The target is a bacterial O-methyltransferase.

Target sequence: MLPTSLKALLKELETLGVNHDAAPANRARRLLNITHDTGEFLAVLVRAMGARRVLEIGTSNGYSTLWLADAAQGINGSVTTVELSADKVAMARENFARACLQDRIVQVEGQAADFLASSADESFDLIFLDSERSAYLGWLPQIERILRPGGLIVVDNATSHAQELAPFMQALRCASGWSTSLVPVGKGEFLATKH

Starting minibinder: GKYLRYYIGRRRSRKLFTKEEMKGYENYYLNFDYLVTHEMHVQGLKLSPEQEKELKKKISMVAEGAADVILTSDEIREILREFIELVKEMLA

This is the structural model for those sequences.
């Protein structure tokens, strides 16, 4: 169960994100990256698999990061979250402090490809992708390398943006050594676990 | 095999690719490069650097021939099988 103050902050961010993203001028700079039920889903996954080392690609204002970090805190874990936009990094940092979760979150401002290349082999238990979908296939060799055996990839928007994700999802569906599932929660969550 | 010959035969000049076809080429190149490399690792198949260059050249040719086609997962698996047959022939 979420702390009351965290529930209130998540509700505030949901409201602000819905209002912000509905305006035509703001479509290219969307803030709300996941739905509430996706947040609950991610929290269950983190706790159930014991994902102490979580990587998120695509922080935005930190909404999904808060869900991941609260769950990770409950199992003595942490979340690393990568974001290119300095404005979004600053906005997320403020939200993490308001939630008192900043000690469980490592923020990385920069290019996702650089972070992936610099990361150690098998250093993450769960990798959440919510960023530039067309880039995921090119990242896949590094994503596979840094994910531990038995680890999990979770891809947001797998139904709503299925065409854009098709090359990535096909690679994982066709490769030996992966098990995959498309889960109809929120806007679709594509899961892939590494054997 | 049948799929490699077919798609290599469909090749078009890269200079004449539309933006969409260039994206298709890039996606299939990355997809097959990943799939073949992964399966070679699983099966313990190791190529010399020169053989690997030849393999990547063939992958590029197939991706070029498939640039304007939406391949199914079954078709991708068949093409992968044929690439692995090619790798085994290179090692024979």
């Amino acid at each position: 169960m979420l702390p009351t103050s965290l529930k209130a902050l998540l509700k505030e961010l949901e409201t602000l994100g819905v209002n912000h993203d509905a305006a035509p001028a703001n479509r290219a700079r969307r803030l709300l990256n996941i739905t509430h039920d996706t947040g609950e889903f991610l929290a269950v996954l983190v706790r159930a698999m014991g994902a102490r080392r979580v990587l998120e690609i695509g922080t935005s204002n930190g909404y999904s990061t808060l869900w991941l970090a609260d769950a990770a805190q409950g199992i003595n874990g942490s979340v690393t979250t990568v974001e290119l936009s300095a404005d979004k990094v600053a906005m997320a940092r403020e939200n993490f402090a308001r939630a008192c979760l900043q000690d469980r979150i490592v923020q990385v401002e920069g290019q996702a490809a650089d972070f992936l290349a610099s990361s150690a082999d098998e250093s993450f238990d769960l990798i959440f992708l919510d960023s530039e979908r067309s880039a995921y296939l090119g990242w896949l060799p590094q994503i596979e390398r840094i994910l531990r055996p038995g680890g999990l990839i979770v891809v947001d928007n797998a139904t709503s943006h299925a065409q854009e994700l098709a090359p990535f999802m096909q690679a994982l569906r066709c490769a030996s050594g992966w098990s995959t599932s498309l889960v109809p929660v929120g806007k679709g969550e594509f899961l892939a676990t590494k054997h | 095999g049948k799929y490699l010959r077919y798609y290599i035969g469909r090749r078009r000049s890269r200079k004449l690719f539309t933006k969409e076809e260039m994206k298709g080429y890039e996606n299939y190149y990355l997809n097959f490069d990943y799939l073949v490399t992964h399966e070679m690792h699983v099966q313990g198949l190791k190529l010399s650097p020169e053989q690997e260059k030849e393999l990547k050249k063939k992958i590029s040719m197939v991706a070029e021939g498939a640039a304007d086609v939406i391949l199914t997962s079954d078709e991708i698996r068949e093409i992968l099988r044929e690439f692995i047959e090619l790798v085994k022939e290179m090692l024979a």

All structures and rankings here come from predictions of the interface, and none has been checked by experiment.

The first variant, L35->M in the binder's helix 2, ranks about the same as the start. Leucine lies against target residues A171, C174 and A175, while methionine keeps only the contact with C174. Another hydrophobic side chain seems acceptable here but adds nothing, so the starting design remains the running best.

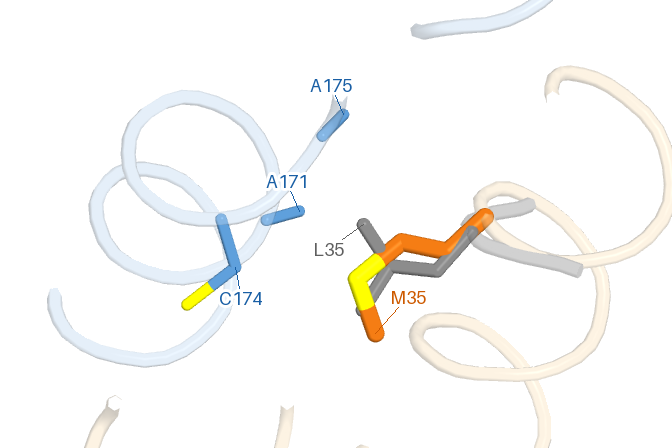
L35->M beside target A171, C174 and A175, with the old side chain in gray, the new one in orange and target residues in blue. Here and below, any dashes link polar atoms that lie close in one sampled model; some don't hold up in repeat predictions, and the text doesn't count them.

R77->Q, in helix 4, ranks worse. The arginine donates a hydrogen bond to the backbone of target R173 and rests against C174. The glutamine variant cannot be placed reliably on the target, so there are no new contacts to compare. Plausibly the shorter, neutral side chain cannot replace the arginine's interactions. R77 stays.

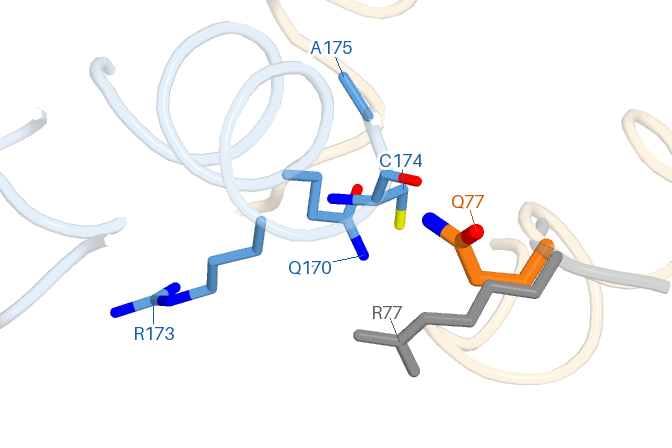
R77->Q overlaid on the earlier design's pose, with target Q170, R173, C174 and A175.

L80->K, a turn further along helix 4, ranks far better and becomes the running best. Leucine only grazes target C174, whereas lysine hydrogen-bonds to its backbone. An amine on a long, flexible side chain is a good partner for a carbonyl exposed at the end of a helix, which may explain the gain. The variant comes out ahead even though binder N31 loses its hydrogen bond to the backbone of target P167.

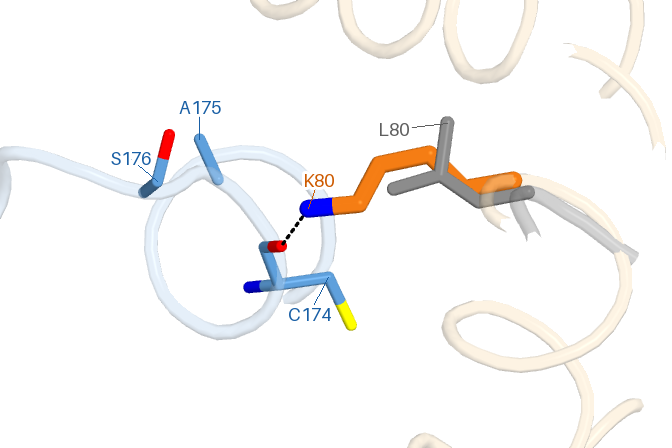
L80->K with target C174, A175 and S176.

With Y34->N in helix 2, the design ranks far worse. The tyrosine lies against target L140, P141 and E144 and hydrogen-bonds to E144 and W178. With asparagine, the prediction settles on no trustworthy binding arrangement. A small polar amide probably cannot cover the surface that the ring occupies, and Y34 is kept.

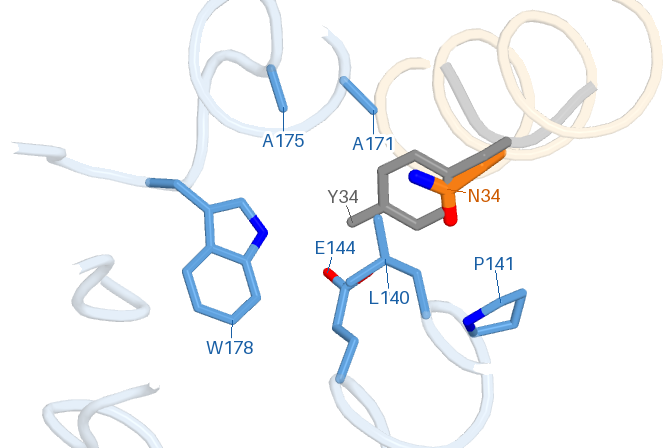
Y34->N among target residues including L140, P141, E144 and W178.

S73->D ranks better. Serine at this helix 4 position hardly reaches target Q170 and C174. Aspartate hydrogen-bonds to Q170, forms a salt bridge with target R173 and sits against C174. Pairing a carboxylate with the target's positive charge is the likely benefit, though binder L30 also picks up a contact with target G138. D73 joins K80 in the running best.

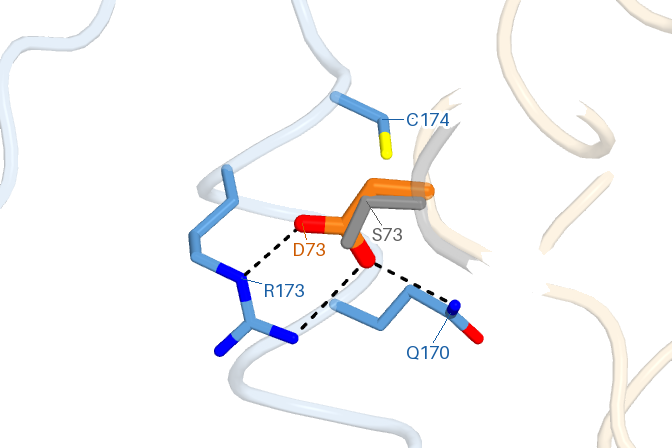
S73->D with target Q170, R173 and C174.

The mutation E39->D in helix 2 ranks worse. Both acids hydrogen-bond to target S176, and the visible difference lies elsewhere: binder L30 loses its contact with target G138. Holding the same bond with a shorter side chain might shift the helix, but the contacts do not establish a cause. The running best keeps E39.

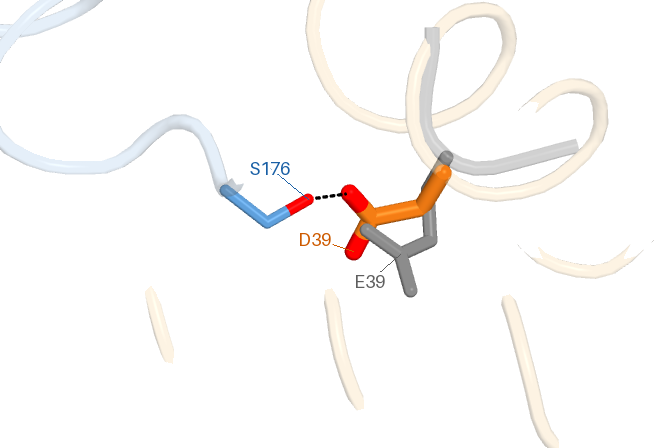
E39->D next to target S176.

R77->A also ranks worse than the running best and is dropped. Alanine makes no consistent contact with the target, giving up both the hydrogen bond to the R173 backbone and the contact with C174. Together with the glutamine result, this suggests that the position needs arginine's reach, its charged hydrogen-bonding group, or both.

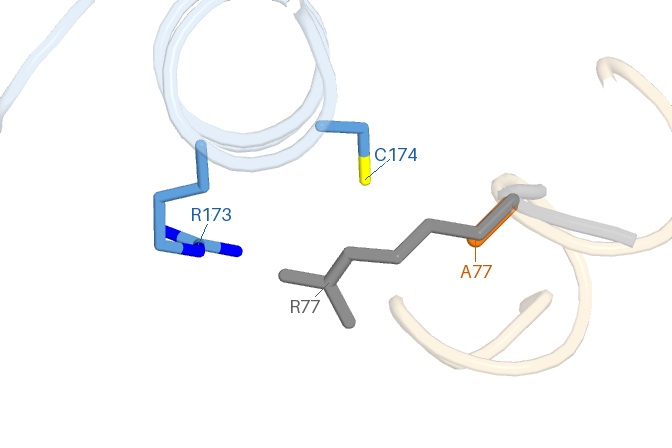
R77->A with target R173 and C174.

Back in helix 2, N31->M ranks better. In the running best, asparagine touches only target A171, having lost its hydrogen bond to the P167 backbone when K80 came in. Methionine contacts both P167 and A171. These are nonpolar residues, so a flexible hydrophobic chain probably suits them better than an amide with no bonding partner on the target. M31 is carried forward with D73 and K80.

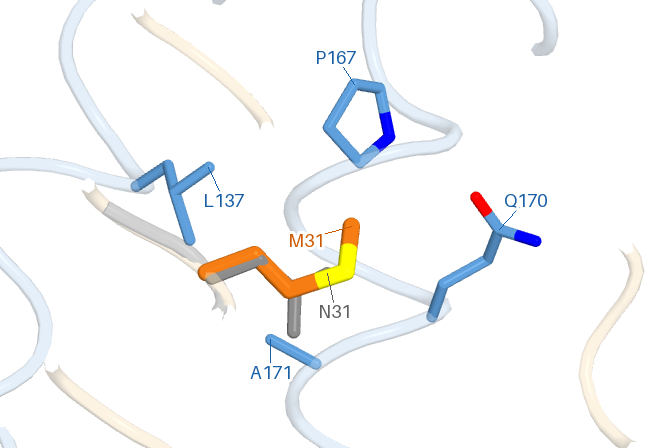
N31->M with target L137, P167, Q170 and A171.

K80->Y leaves the ranking essentially unchanged. Tyrosine keeps the hydrogen bond to the backbone of target C174 and also leans against that residue. Since a neutral aromatic does as well as lysine, the shared hydrogen bond looks more important than the positive charge. With no clear gain, K80 stays.

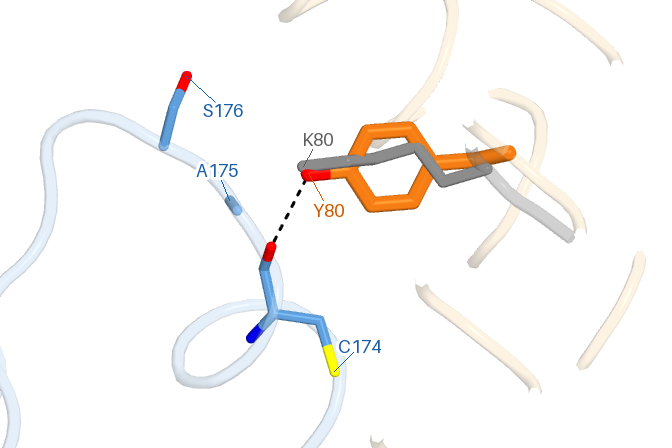
K80->Y beside target C174, A175 and S176.

The variant N27->D ranks level with the running best and is not adopted. Either side chain at this helix 2 position rests on target P167. The two are nearly the same size and shape, and the added charge finds no partner on the target, which fits the neutral result.

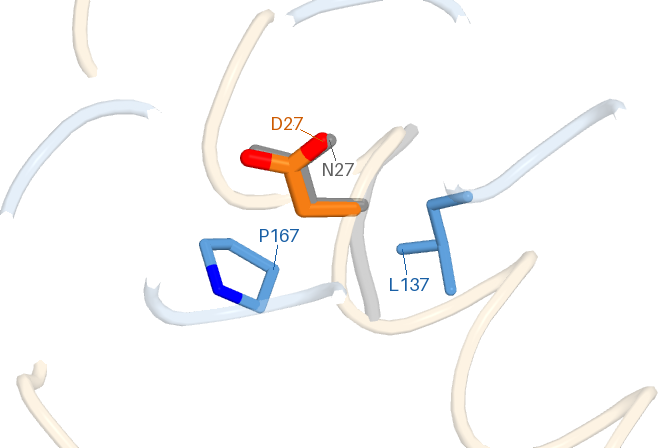
N27->D with target L137 and P167.

Y34->L ranks worse. Leucine keeps the contact with target P141 and gains L137, but loses L140, E144 and the hydrogen bonds to E144 and W178. Binder M31 also comes away from target A171. Hydrophobic character alone appears insufficient at position 34, although this variant cannot separate the loss of the ring from the loss of the hydroxyl. The tyrosine is retained.

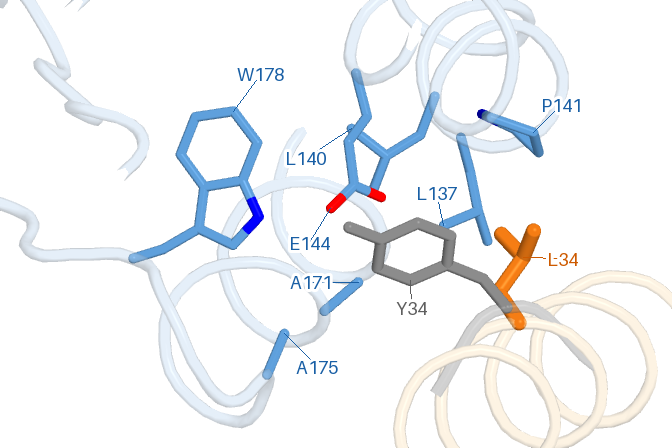
Y34->L among target residues including L137, L140, P141, E144 and W178.

Y34->F ranks about the same as the running best. Phenylalanine covers target L140, P141 and E144 just as tyrosine does, without the hydrogen bonds to E144 and W178. This mutation removes only the hydroxyl, at no evident cost. Set beside the leucine and asparagine variants, it points to the aromatic ring as the important part of the residue. Y34 remains in place.

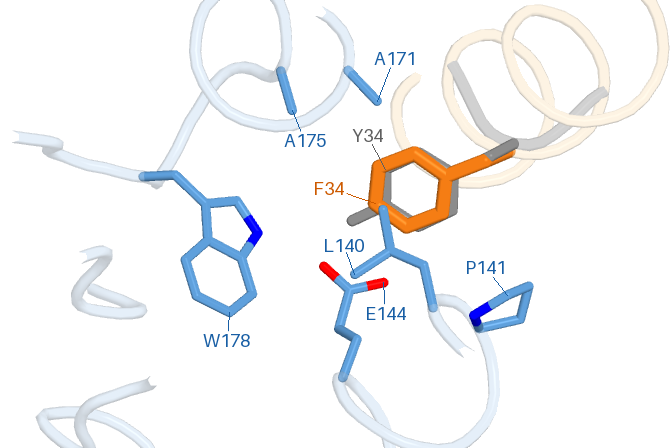
Y34->F among target residues including L140, P141, E144 and W178.

V69->E, in a binder loop, makes no real difference to the ranking. Neither valine nor glutamate holds a lasting contact with the target, which is presumably why such a large change in chemistry has so little effect. The mutation is not carried forward.

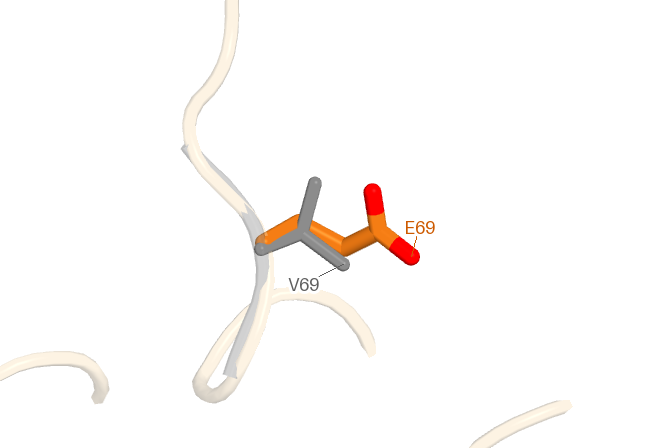
V69->E, with no target residue near enough to be drawn.

M31->F ranks far worse. Phenylalanine retains the contacts with target P167 and A171 and adds L137 and Q170, so the contacts alone do not explain the drop. One possibility is that the rigid, bulky ring crowds a space to which methionine can adapt. Touching more of the target need not mean fitting it better, and M31 stays.

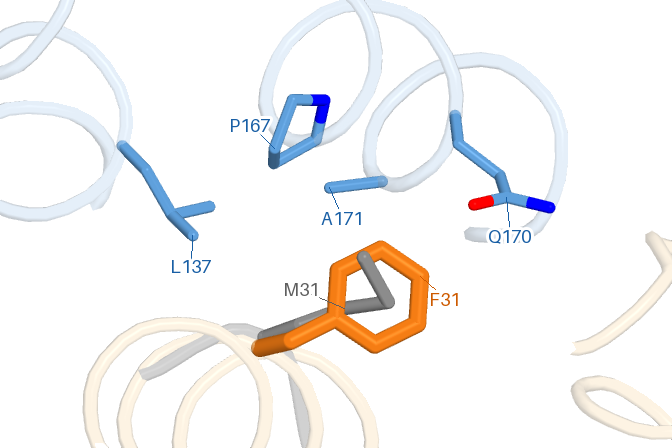
M31->F with target L137, P167, Q170 and A171.

With L30->K in helix 2, the ranking holds steady. Leucine touches target L137 and G138, while lysine touches only L137, perhaps using the hydrocarbon part of its side chain. The charge is tolerated but brings no advantage, so the running best keeps L30.

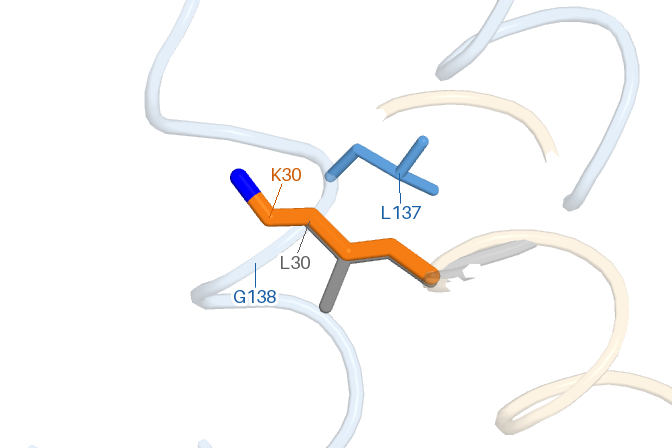
L30->K beside target L137 and G138.

L30->N likewise ranks on a par with the running best and is not kept. Asparagine also holds on to target L137 and loses G138. Hydrophobic, charged and neutral polar residues all fare similarly here, so the G138 contact seems to matter little. That also makes it a weak explanation for the S73->D and E39->D results.

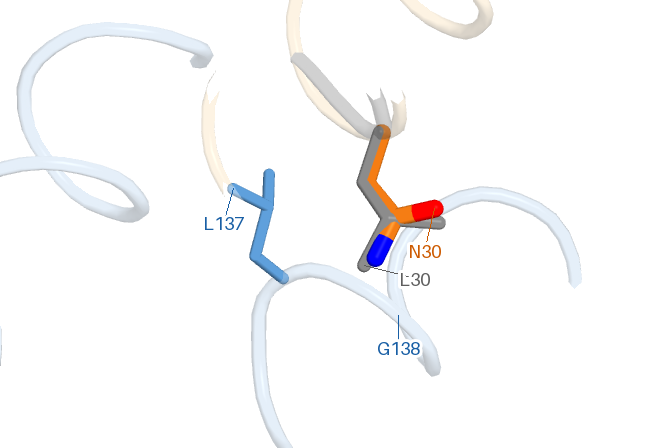
L30->N beside target L137 and G138.

The best design overall is the start with N31->M + S73->D + L80->K. It ranks far better than the starting design, and its interface is predicted with confidence.

Final sequence: GKYLRYYIGRRRSRKLFTKEEMKGYENYYLMFDYLVTHEMHVQGLKLSPEQEKELKKKISMVAEGAADVILTDDEIREIKREFIELVKEMLA

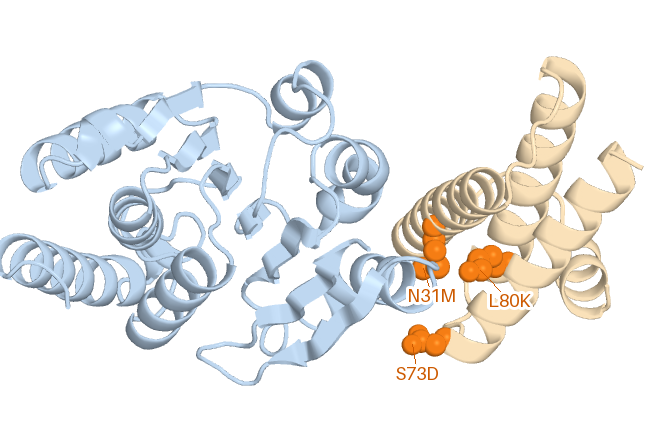
The whole final complex, with the target in pale blue, the binder in pale orange and the side chains changed by N31->M + S73->D + L80->K as orange spheres.

For this target, the predictions favor a binder that combines well-fitted nonpolar contacts from helix 2 with polar contacts from helix 4. On helix 2, they favor an aromatic ring at position 34, either tyrosine or phenylalanine, against target L140, P141 and E144. Position 31 does best with a flexible hydrophobic side chain, methionine, over target P167 and A171, and position 39 does better with glutamate than aspartate opposite target S176.

On helix 4, the favored residues gather around the end of the target helix that carries Q170, R173 and C174. They are aspartate at 73 to pair with Q170 and R173, arginine at 77 to reach the R173 backbone, and a long hydrogen-bond donor at 80, lysine or tyrosine, for the C174 backbone.

Binder H38, L71 and I76 also contact the target in the model, but no variant tests their importance. Positions 27, 30, 35 and 69 tolerate the substitutions tried. The changes that the predictions disfavor are replacing the ring at 34 with a smaller side chain, putting a bulky ring at 31, and shortening the side chains at 39 or 77.